Substitutions in a minibinder against a Qipengyuania PilZ domain-containing protein

Target, a PilZ domain-containing protein from Qipengyuania: MTLQQRTFDRAASNLVIDCIVLRRRERAILCDISASGCRMELFDGFVQLGSTIIFELDERLAFAGEVVWTRGGEAGVQFTKPLPASIMTALEM

Starting minibinder: SNIYLEYDLDNLQGLAEKAGNSEEGLDVVADFAEPVGRLLDPENRRKLEAAVESRDSAAVLRFIDEFRQ

In silico complex, binder last:
């Protein structure tokens, strides 16, 4: 896979982000981000099905999602409120 | 005004409504309120912090209603 291809696919949808999982600050990578949800993986640890995850971007934006599936170290997250287009643009999506 | 703030307040409102006064729900509200507070002026940040510390989701909802007036 070339650098150009990787940049177009993963950099556009990959986001390293701080999050809070029930009082604990964690770091995660989000993939395949859409207005309604994403895939995620914690750098260290696992999330539970049904958990609420709070994502924090640059002290300007917070958004929340619920874990709707897990598979190995990955989780699917449905956002509690869809991200509007302006916020998707700020995430460079 | 601030599109990020409106989105964050809508989320906080939904989380507070969902929480009721359950311990886990109030913890989620408190965790979300921290970044929201950073978008507010000092006086409103303090009011939000006080509402969150009360462990009463209705206080958080009242703050949001009053702030948006």
């Amino acid at each position: 896979m070339t650098l150009q291809q990787r940049t177009f696919d993963r950099a556009a949808s990959n986001l390293v982000i701080d999050c809070i999982v029930l009082r604990r600050r964690e770091r995660a990578i989000l993939c395949d981000i859409s207005a309604s949800g994403c895939r995620m993986e914690l750098f260290d640890g696992f999330v539970q099905l049904g958990s609420t995850i709070i994502f924090e971007l640059d002290e300007r934006l917070a958004f929340a999602g619920e874990v709707v599936w897990t598979r190995g170290g990955e989780a699917g997250v449905q956002f509690t409120k869809p991200l509007p287009a302006s916020i998707m643009t700020a995430l460079e999506m | 005004s601030n599109i990020y703030l409106e989105y964050d307040l809508d989320n906080l409102q939904g989380l507070a409504e969902k929480a009721g006064n359950s311990e886990e729900g109030l913890d989620v509200v408190a965790d979300f309120a921290e970044p929201v507070g950073r978008l507010l002026d000092p006086e409103n940040r303090r009011k939000l912090e006080a509402a969150v510390e009360s462990r009463d989701s209705a206080a958080v909802l009242r703050f949001i209603d009053e702030f948006r007036q």

All structures and binding outcomes below were predicted by computer, and none was measured.

The first variant, I3A+D27H+L39G, was predicted to be neutral against the starting design, which remained the reference (the best design so far). In the binder's second helix, His27 still lay against target Arg23 but lacked the salt bridge Asp27 had made. Ala3 lost a faint contact with target Ser86, and Gly39 kept little of the packing on target Arg60. None of these contacts seemed essential, although the substitutions could have offset one another.

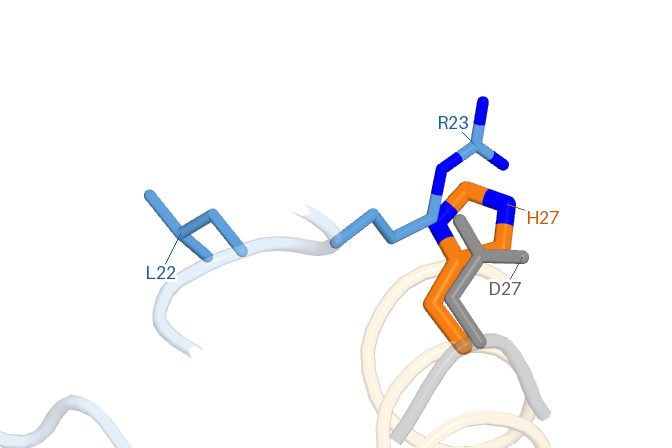
D27H beside target Leu22 and Arg23, with the old side chain in gray, the new one in orange and target residues in blue. These views use one predicted model apiece and draw its polar contacts as dashes; the text follows the consensus of the predictions, so the two can differ.

D31M was expected to reduce affinity sharply and was dropped. Asp31, in the second helix, had packed on target Ile20 and Arg23, forming both a salt bridge with Arg23 and a hydrogen bond to its backbone. Methionine kept only the packing on Arg23. The site probably needed a compact carboxylate that could accept hydrogen bonds and balance the arginine's charge.

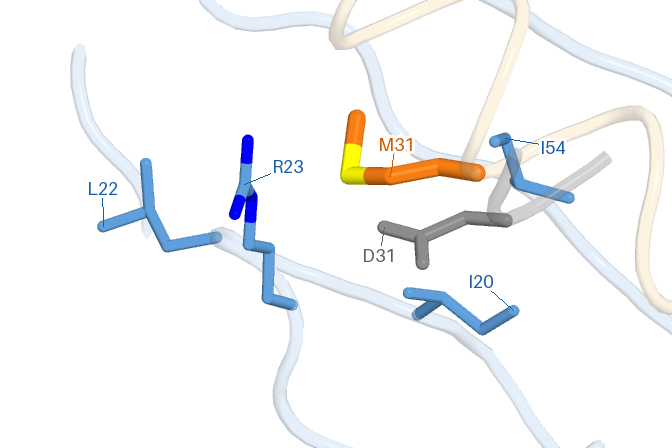
D31M with target Ile20, Leu22, Arg23 and Ile54.

For E34M, the prediction was no change in affinity, and the reference stood. One helical turn beyond position 31, Glu34 had formed a salt bridge with target Arg25, whereas methionine only grazed that residue and target Ile20. The same kind of exchange, acid to methionine, was thus tolerated here, suggesting that this ion pair contributed little.

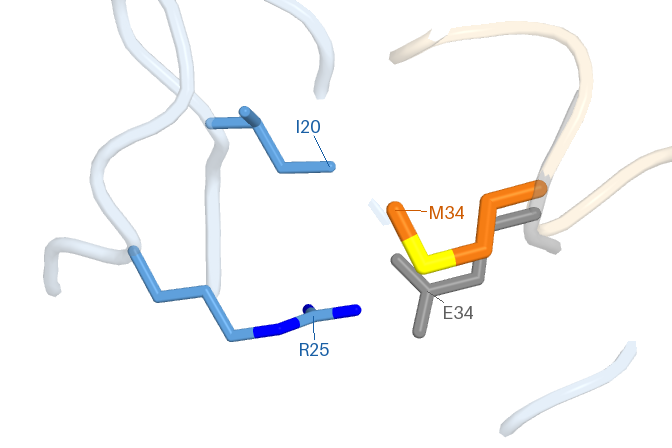
E34M with target Ile20 and Arg25.

D27L was predicted to be beneficial and became the reference. Leucine gave up the salt bridge with target Arg23 but packed on both Arg23 and target Leu22, while binder Leu15 gained contact with target Ala64. A nonpolar side chain plausibly suited the neighboring leucine and the aliphatic stem of the arginine. Histidine had also lost the salt bridge, but without reaching Leu22.

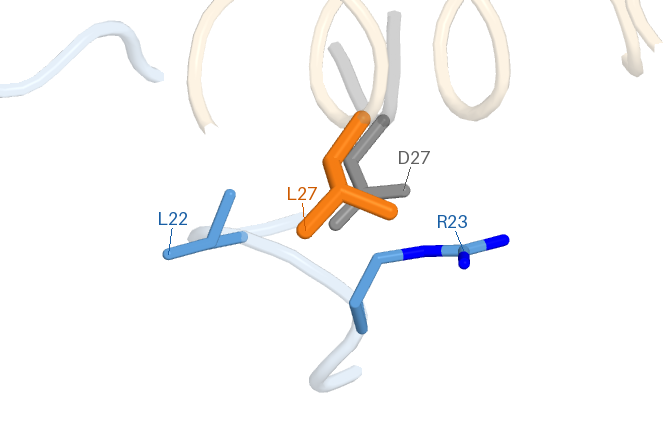
D27L with target Leu22 and Arg23.

D31Y came out as strongly deleterious in the prediction and was discarded. Tyrosine packed on target Ile20 but made none of the aspartate's contacts with target Arg23, and binder Leu27 lost its contact with target Leu22. Two different large, uncharged residues had now fared badly at position 31, which pointed to the polar interactions of Asp31 as an anchor for the second helix.

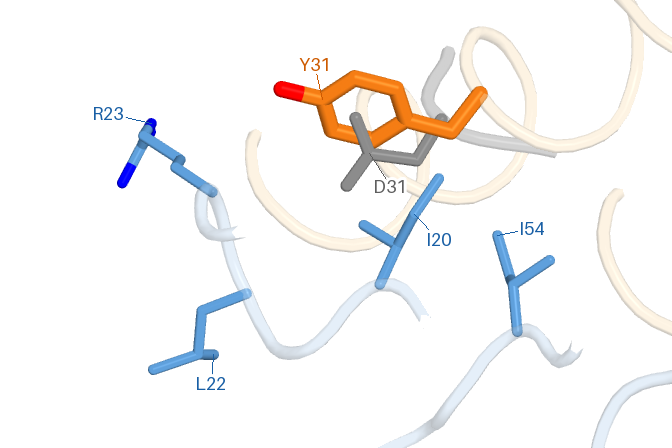
D31Y with target Ile20, Leu22, Arg23 and Ile54.

G14A was expected to enhance affinity and was carried forward. Gly14, in the first helix, had made no consistent contact, and the added methyl group only brushed target Thr80 and Lys81. So little contact hardly explained the gain. Alanine favors helix formation much more than glycine does, so it may have steadied the binder's own structure.

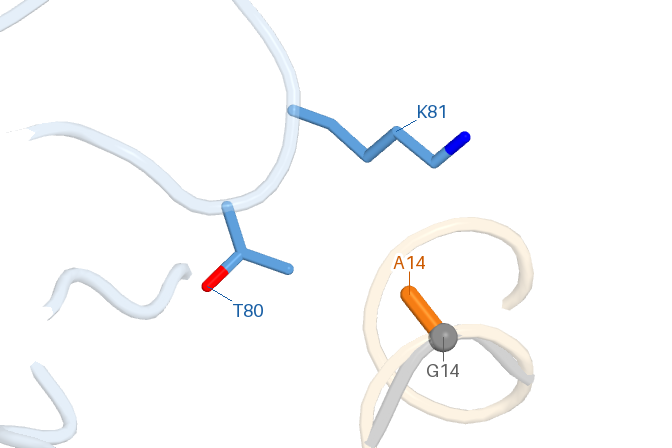
G14A with target Thr80 and Lys81.

Shortening an acidic side chain in the second helix, E24D, was predicted to be neutral and was not kept. Glu24 had rested on target Leu22, which aspartate only just reached. Elsewhere, binder Glu34 regained the salt bridge with target Arg25 that had lapsed with G14A. Neither contact appeared to carry much weight.

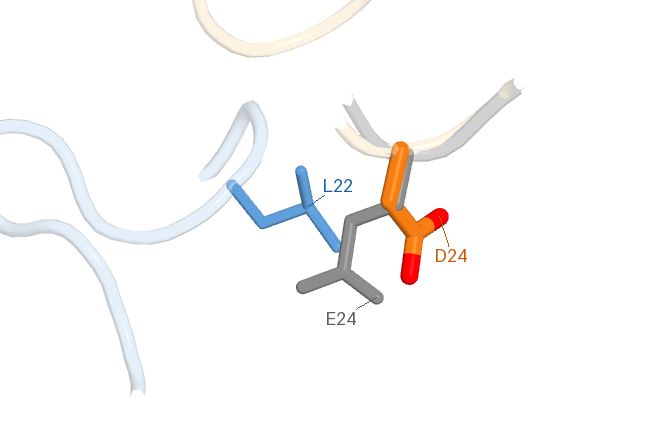
E24D with target Leu22.

N11Y+V28Q+P35Y was expected to reduce affinity greatly and was set aside. In the first helix, Asn11 had touched only target Lys81, whereas Tyr11 spread over target Phe63, Ala64, Thr80 and Lys81 and hydrogen-bonded to the Lys81 backbone. Gln28 stayed on target Thr52, and Tyr35 added contacts with target Ile20 and Glu59 and a hydrogen bond to Glu56. However, binder Tyr7 lost its hold on Lys81, and binder Tyr4 left target Ile87. The new bulk may have displaced the first helix, but no single substitution could be blamed from this variant.

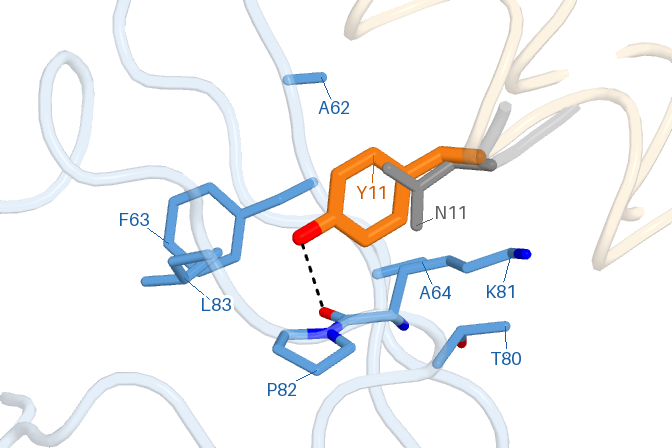
N11Y with target Ala62, Phe63, Ala64, Thr80, Lys81, Pro82 and Leu83.

L39I left the predicted affinity unchanged, and leucine was retained. Both isomers packed on target Arg60 from the second helix, so moving the side chain's branch point seemed to matter little.

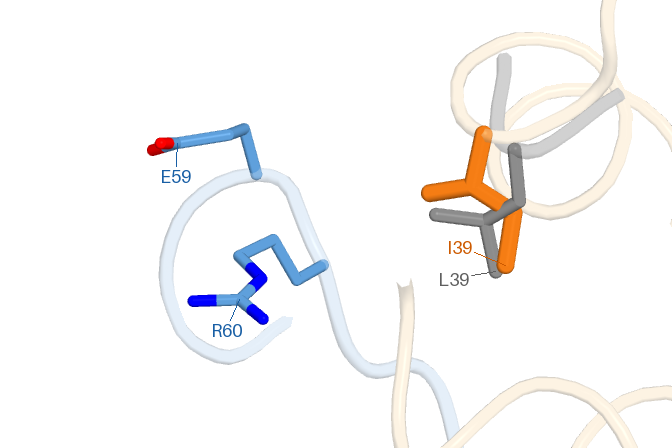
L39I with target Glu59 and Arg60.

Y4E was also predicted to be neutral and was not adopted. Near the start of the first helix, Tyr4 had packed on target Arg60 and Ile87, while glutamate made only glancing contact with target Leu61. Binder Asp8 also lost its packing and backbone hydrogen bond with target Ala62. That these losses were tolerated suggested that neither Tyr4 nor Asp8 was a main anchor.

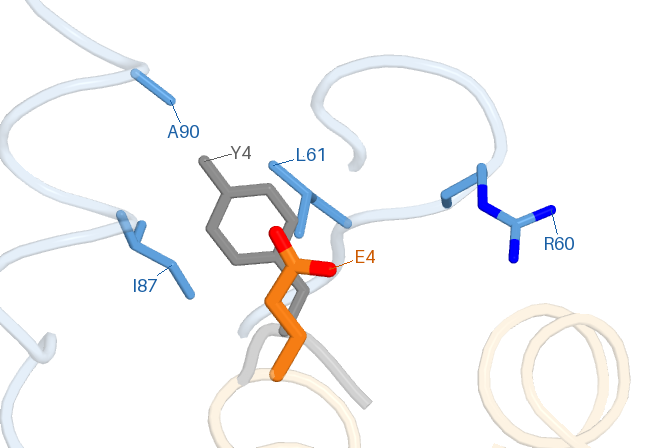
Y4E with target Arg60, Leu61, Ile87 and Ala90.

With L39R, no shift in affinity was expected, so the reference stayed. Arginine kept the packing on target Arg60, added a hydrogen bond to its backbone and reached target Leu61. Binder Arg38 also formed a salt bridge with target Glu59. The added contacts brought no predicted benefit, consistent with a permissive site at the edge of the interface.

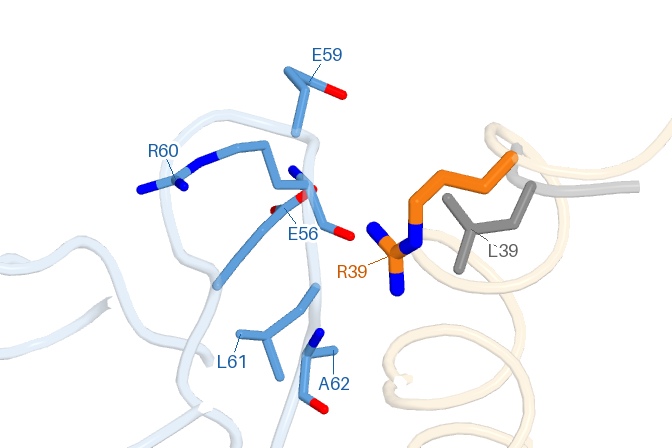
L39R with target Glu56, Glu59, Arg60, Leu61 and Ala62.

The combination F32N+E34H+L39F was predicted to be neutral and went no further. Phe32, in the second helix, had covered target Ile54, Ala62, Phe63 and Ala64, a nonpolar patch on the target's strands, but asparagine reached only Ile54. His34, like the glutamate in the reference, scarcely met target Arg25. Phe39 spread from target Glu59 to Ala62, and binder Asn11 gained contacts with target Ala62 and Phe63. These gains may have compensated for the lost ring, or the ring may have been dispensable.

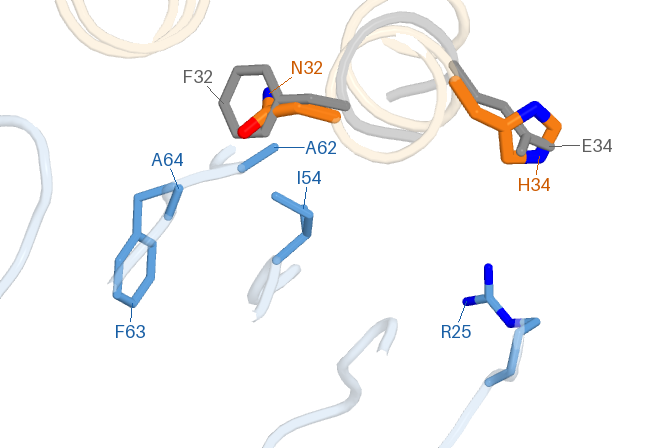
F32N and E34H with target Arg25, Ile54, Ala62, Phe63 and Ala64.

N11W was predicted to be highly deleterious and was rejected. Tryptophan extended beyond target Lys81 to Phe63, Ala64, Thr80 and Leu83, but binder Tyr7 lost its packing on Lys81 and Leu83 and its hydrogen bond to the Lys81 backbone. This echoed the Tyr11 variant, now with a single substitution. A large ring at position 11 probably competed with Tyr7, one turn away, for the same surface.

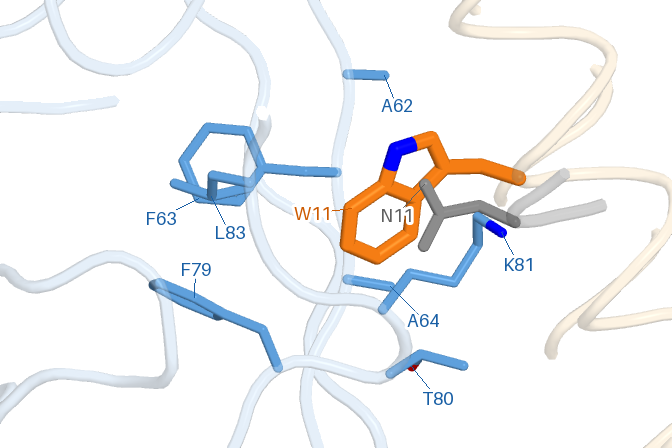
N11W with target Ala62, Phe63, Ala64, Phe79, Thr80, Lys81 and Leu83.

D8A+V28I+F32M was expected to enhance affinity and became the new reference. Ala8 gave up the aspartate's hydrogen bond to the backbone of target Ala62 and hardly touched that residue. Ile28 packed on target Thr52 as valine had, and Met32 covered target Ile54, Ala62 and Phe63 but no longer Ala64. Binder Asn11 now packed on Phe63 and hydrogen-bonded to the Ala64 backbone, and binder Ile3 reached target Ile87. The first helix may have settled more closely against the target, though the credit could not be divided among the three substitutions.

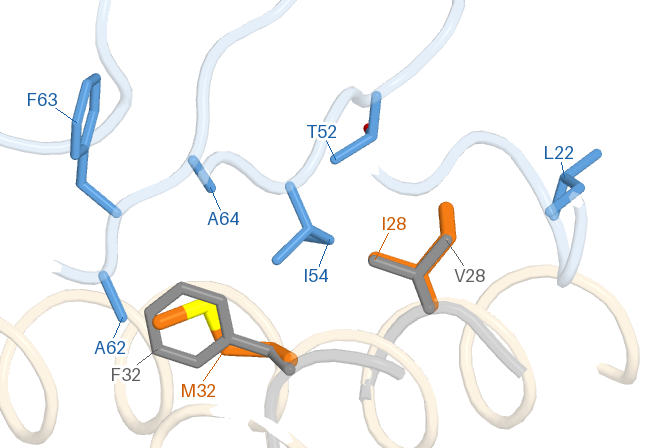
F32M and V28I with target Leu22, Thr52, Ile54, Ala62, Phe63 and Ala64.

Removing a hydroxyl, Y7F, had no predicted effect on affinity, and tyrosine was kept. Phenylalanine lost the hydrogen bond to the backbone of target Lys81 but preserved the packing on target Leu61, Phe63, Lys81, Pro82, Leu83, Pro84 and Ile87. The ring's fit in this largely nonpolar pocket therefore seemed to matter more than the bond. By inference, the penalty with bulky residues at position 11 involved more than losing that bond.

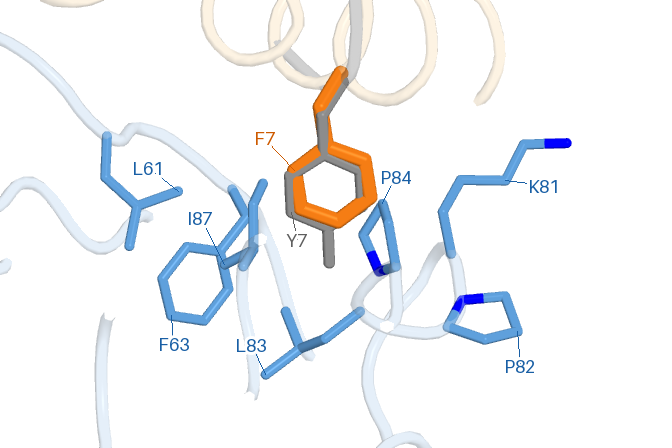
Y7F with target Leu61, Phe63, Lys81, Pro82, Leu83, Pro84 and Ile87.

A30Y was predicted to be neutral and was not carried forward. Ala30, in the second helix, had only skimmed target Arg23. Tyrosine packed against it, but binder Glu34 lost a salt bridge to the same arginine, so one contact may simply have replaced another.

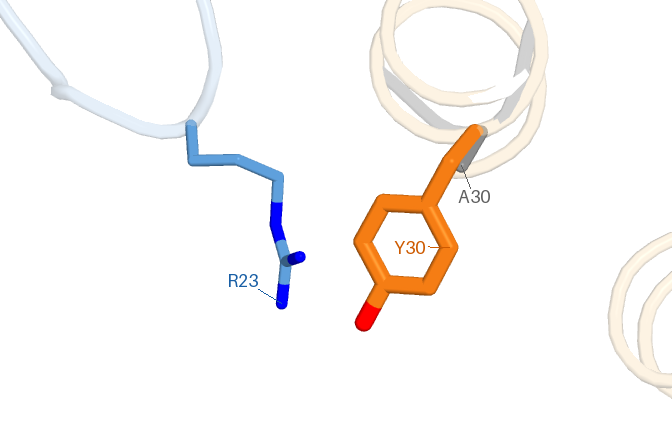
A30Y with target Arg23.

I28V+M32F+N44D was expected to leave affinity about the same, and the reference held. Val28 and Phe32 restored the starting residues and touched the same target residues as Ile28 and Met32. Position 44, in the third helix, made no lasting contact as either asparagine or aspartate. Since this variant kept Ala8, D8A was the likeliest source of the earlier gain, although it was never tested alone and N44D complicated the comparison.

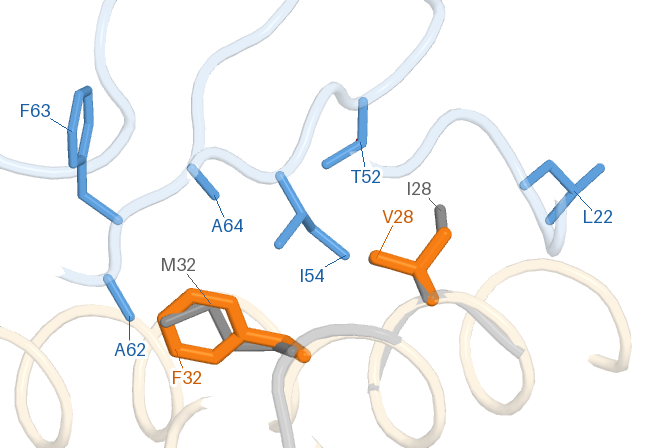
M32F and I28V with target Leu22, Thr52, Ile54, Ala62, Phe63 and Ala64.

A14L+K18N+R38Y was predicted to be neutral and was not retained. Leu14 packed on target Thr80, where alanine had made only light contact, and Asn18 lost the lysine's salt bridge with target Glu66. Tyr38 kept the packing on target Glu59 but lost both the salt bridge with target Glu56 and an unfavorable approach to the like charge of target Arg25. Binder Asp10 regained a salt bridge with target Lys81. These gains and losses may have cancelled, or each may have been small.

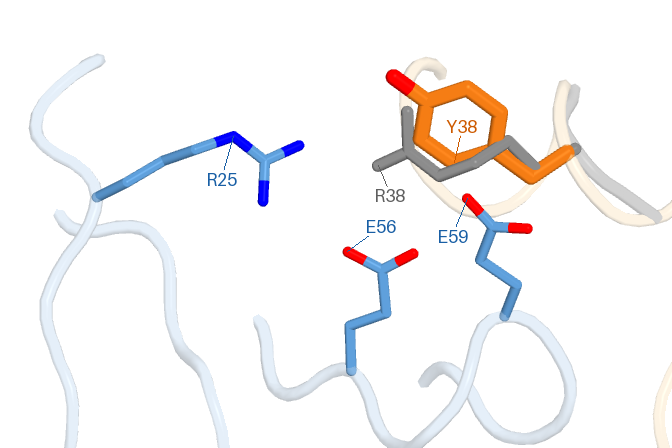
R38Y with target Arg25, Glu56 and Glu59.

The best design overall carried D8A+G14A+D27L+V28I+F32M. It was predicted to bind far better than the starting design, with a confidently modelled interface.

Final minibinder: SNIYLEYALDNLQALAEKAGNSEEGLLIVADMAEPVGRLLDPENRRKLEAAVESRDSAAVLRFIDEFRQ

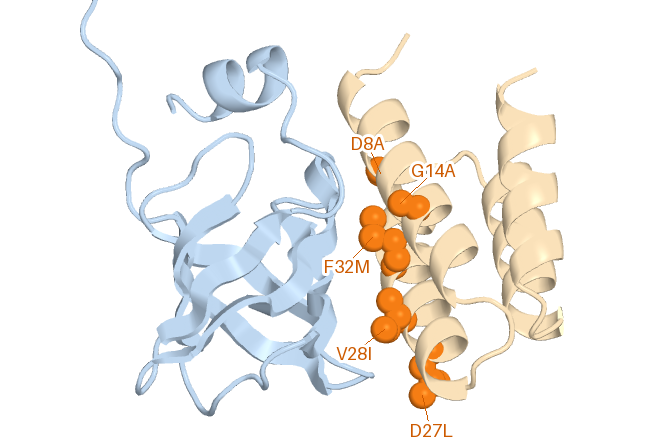
The final complex, with the target in pale blue, the binder in pale orange and side chains that differ from the start as orange spheres.

The predictions favored two main anchors for this target. One was aspartate at binder position 31, paired with the side chain and backbone of target Arg23. The other appeared to be an aromatic ring at position 7, either tyrosine or phenylalanine, in the pocket lined by target Leu61, Phe63, the Lys81 to Pro84 loop and Ile87. Around these, they favored leucine at 27 beside target Leu22 and Arg23, a compact asparagine at 11, a helix-forming residue such as alanine at 14 and, less certainly, alanine at 8. Valine or isoleucine at 28 suited target Thr52, and methionine or phenylalanine at 32 suited the patch around target Ile54. Positions 4, 24, 30, 34 and 39 tolerated change, and salt bridges other than that of Asp31 seemed dispensable. The changes to avoid were large, uncharged replacements for Asp31 and bulky aromatics at position 11, where added contacts came at the expense of the neighboring ring's packing.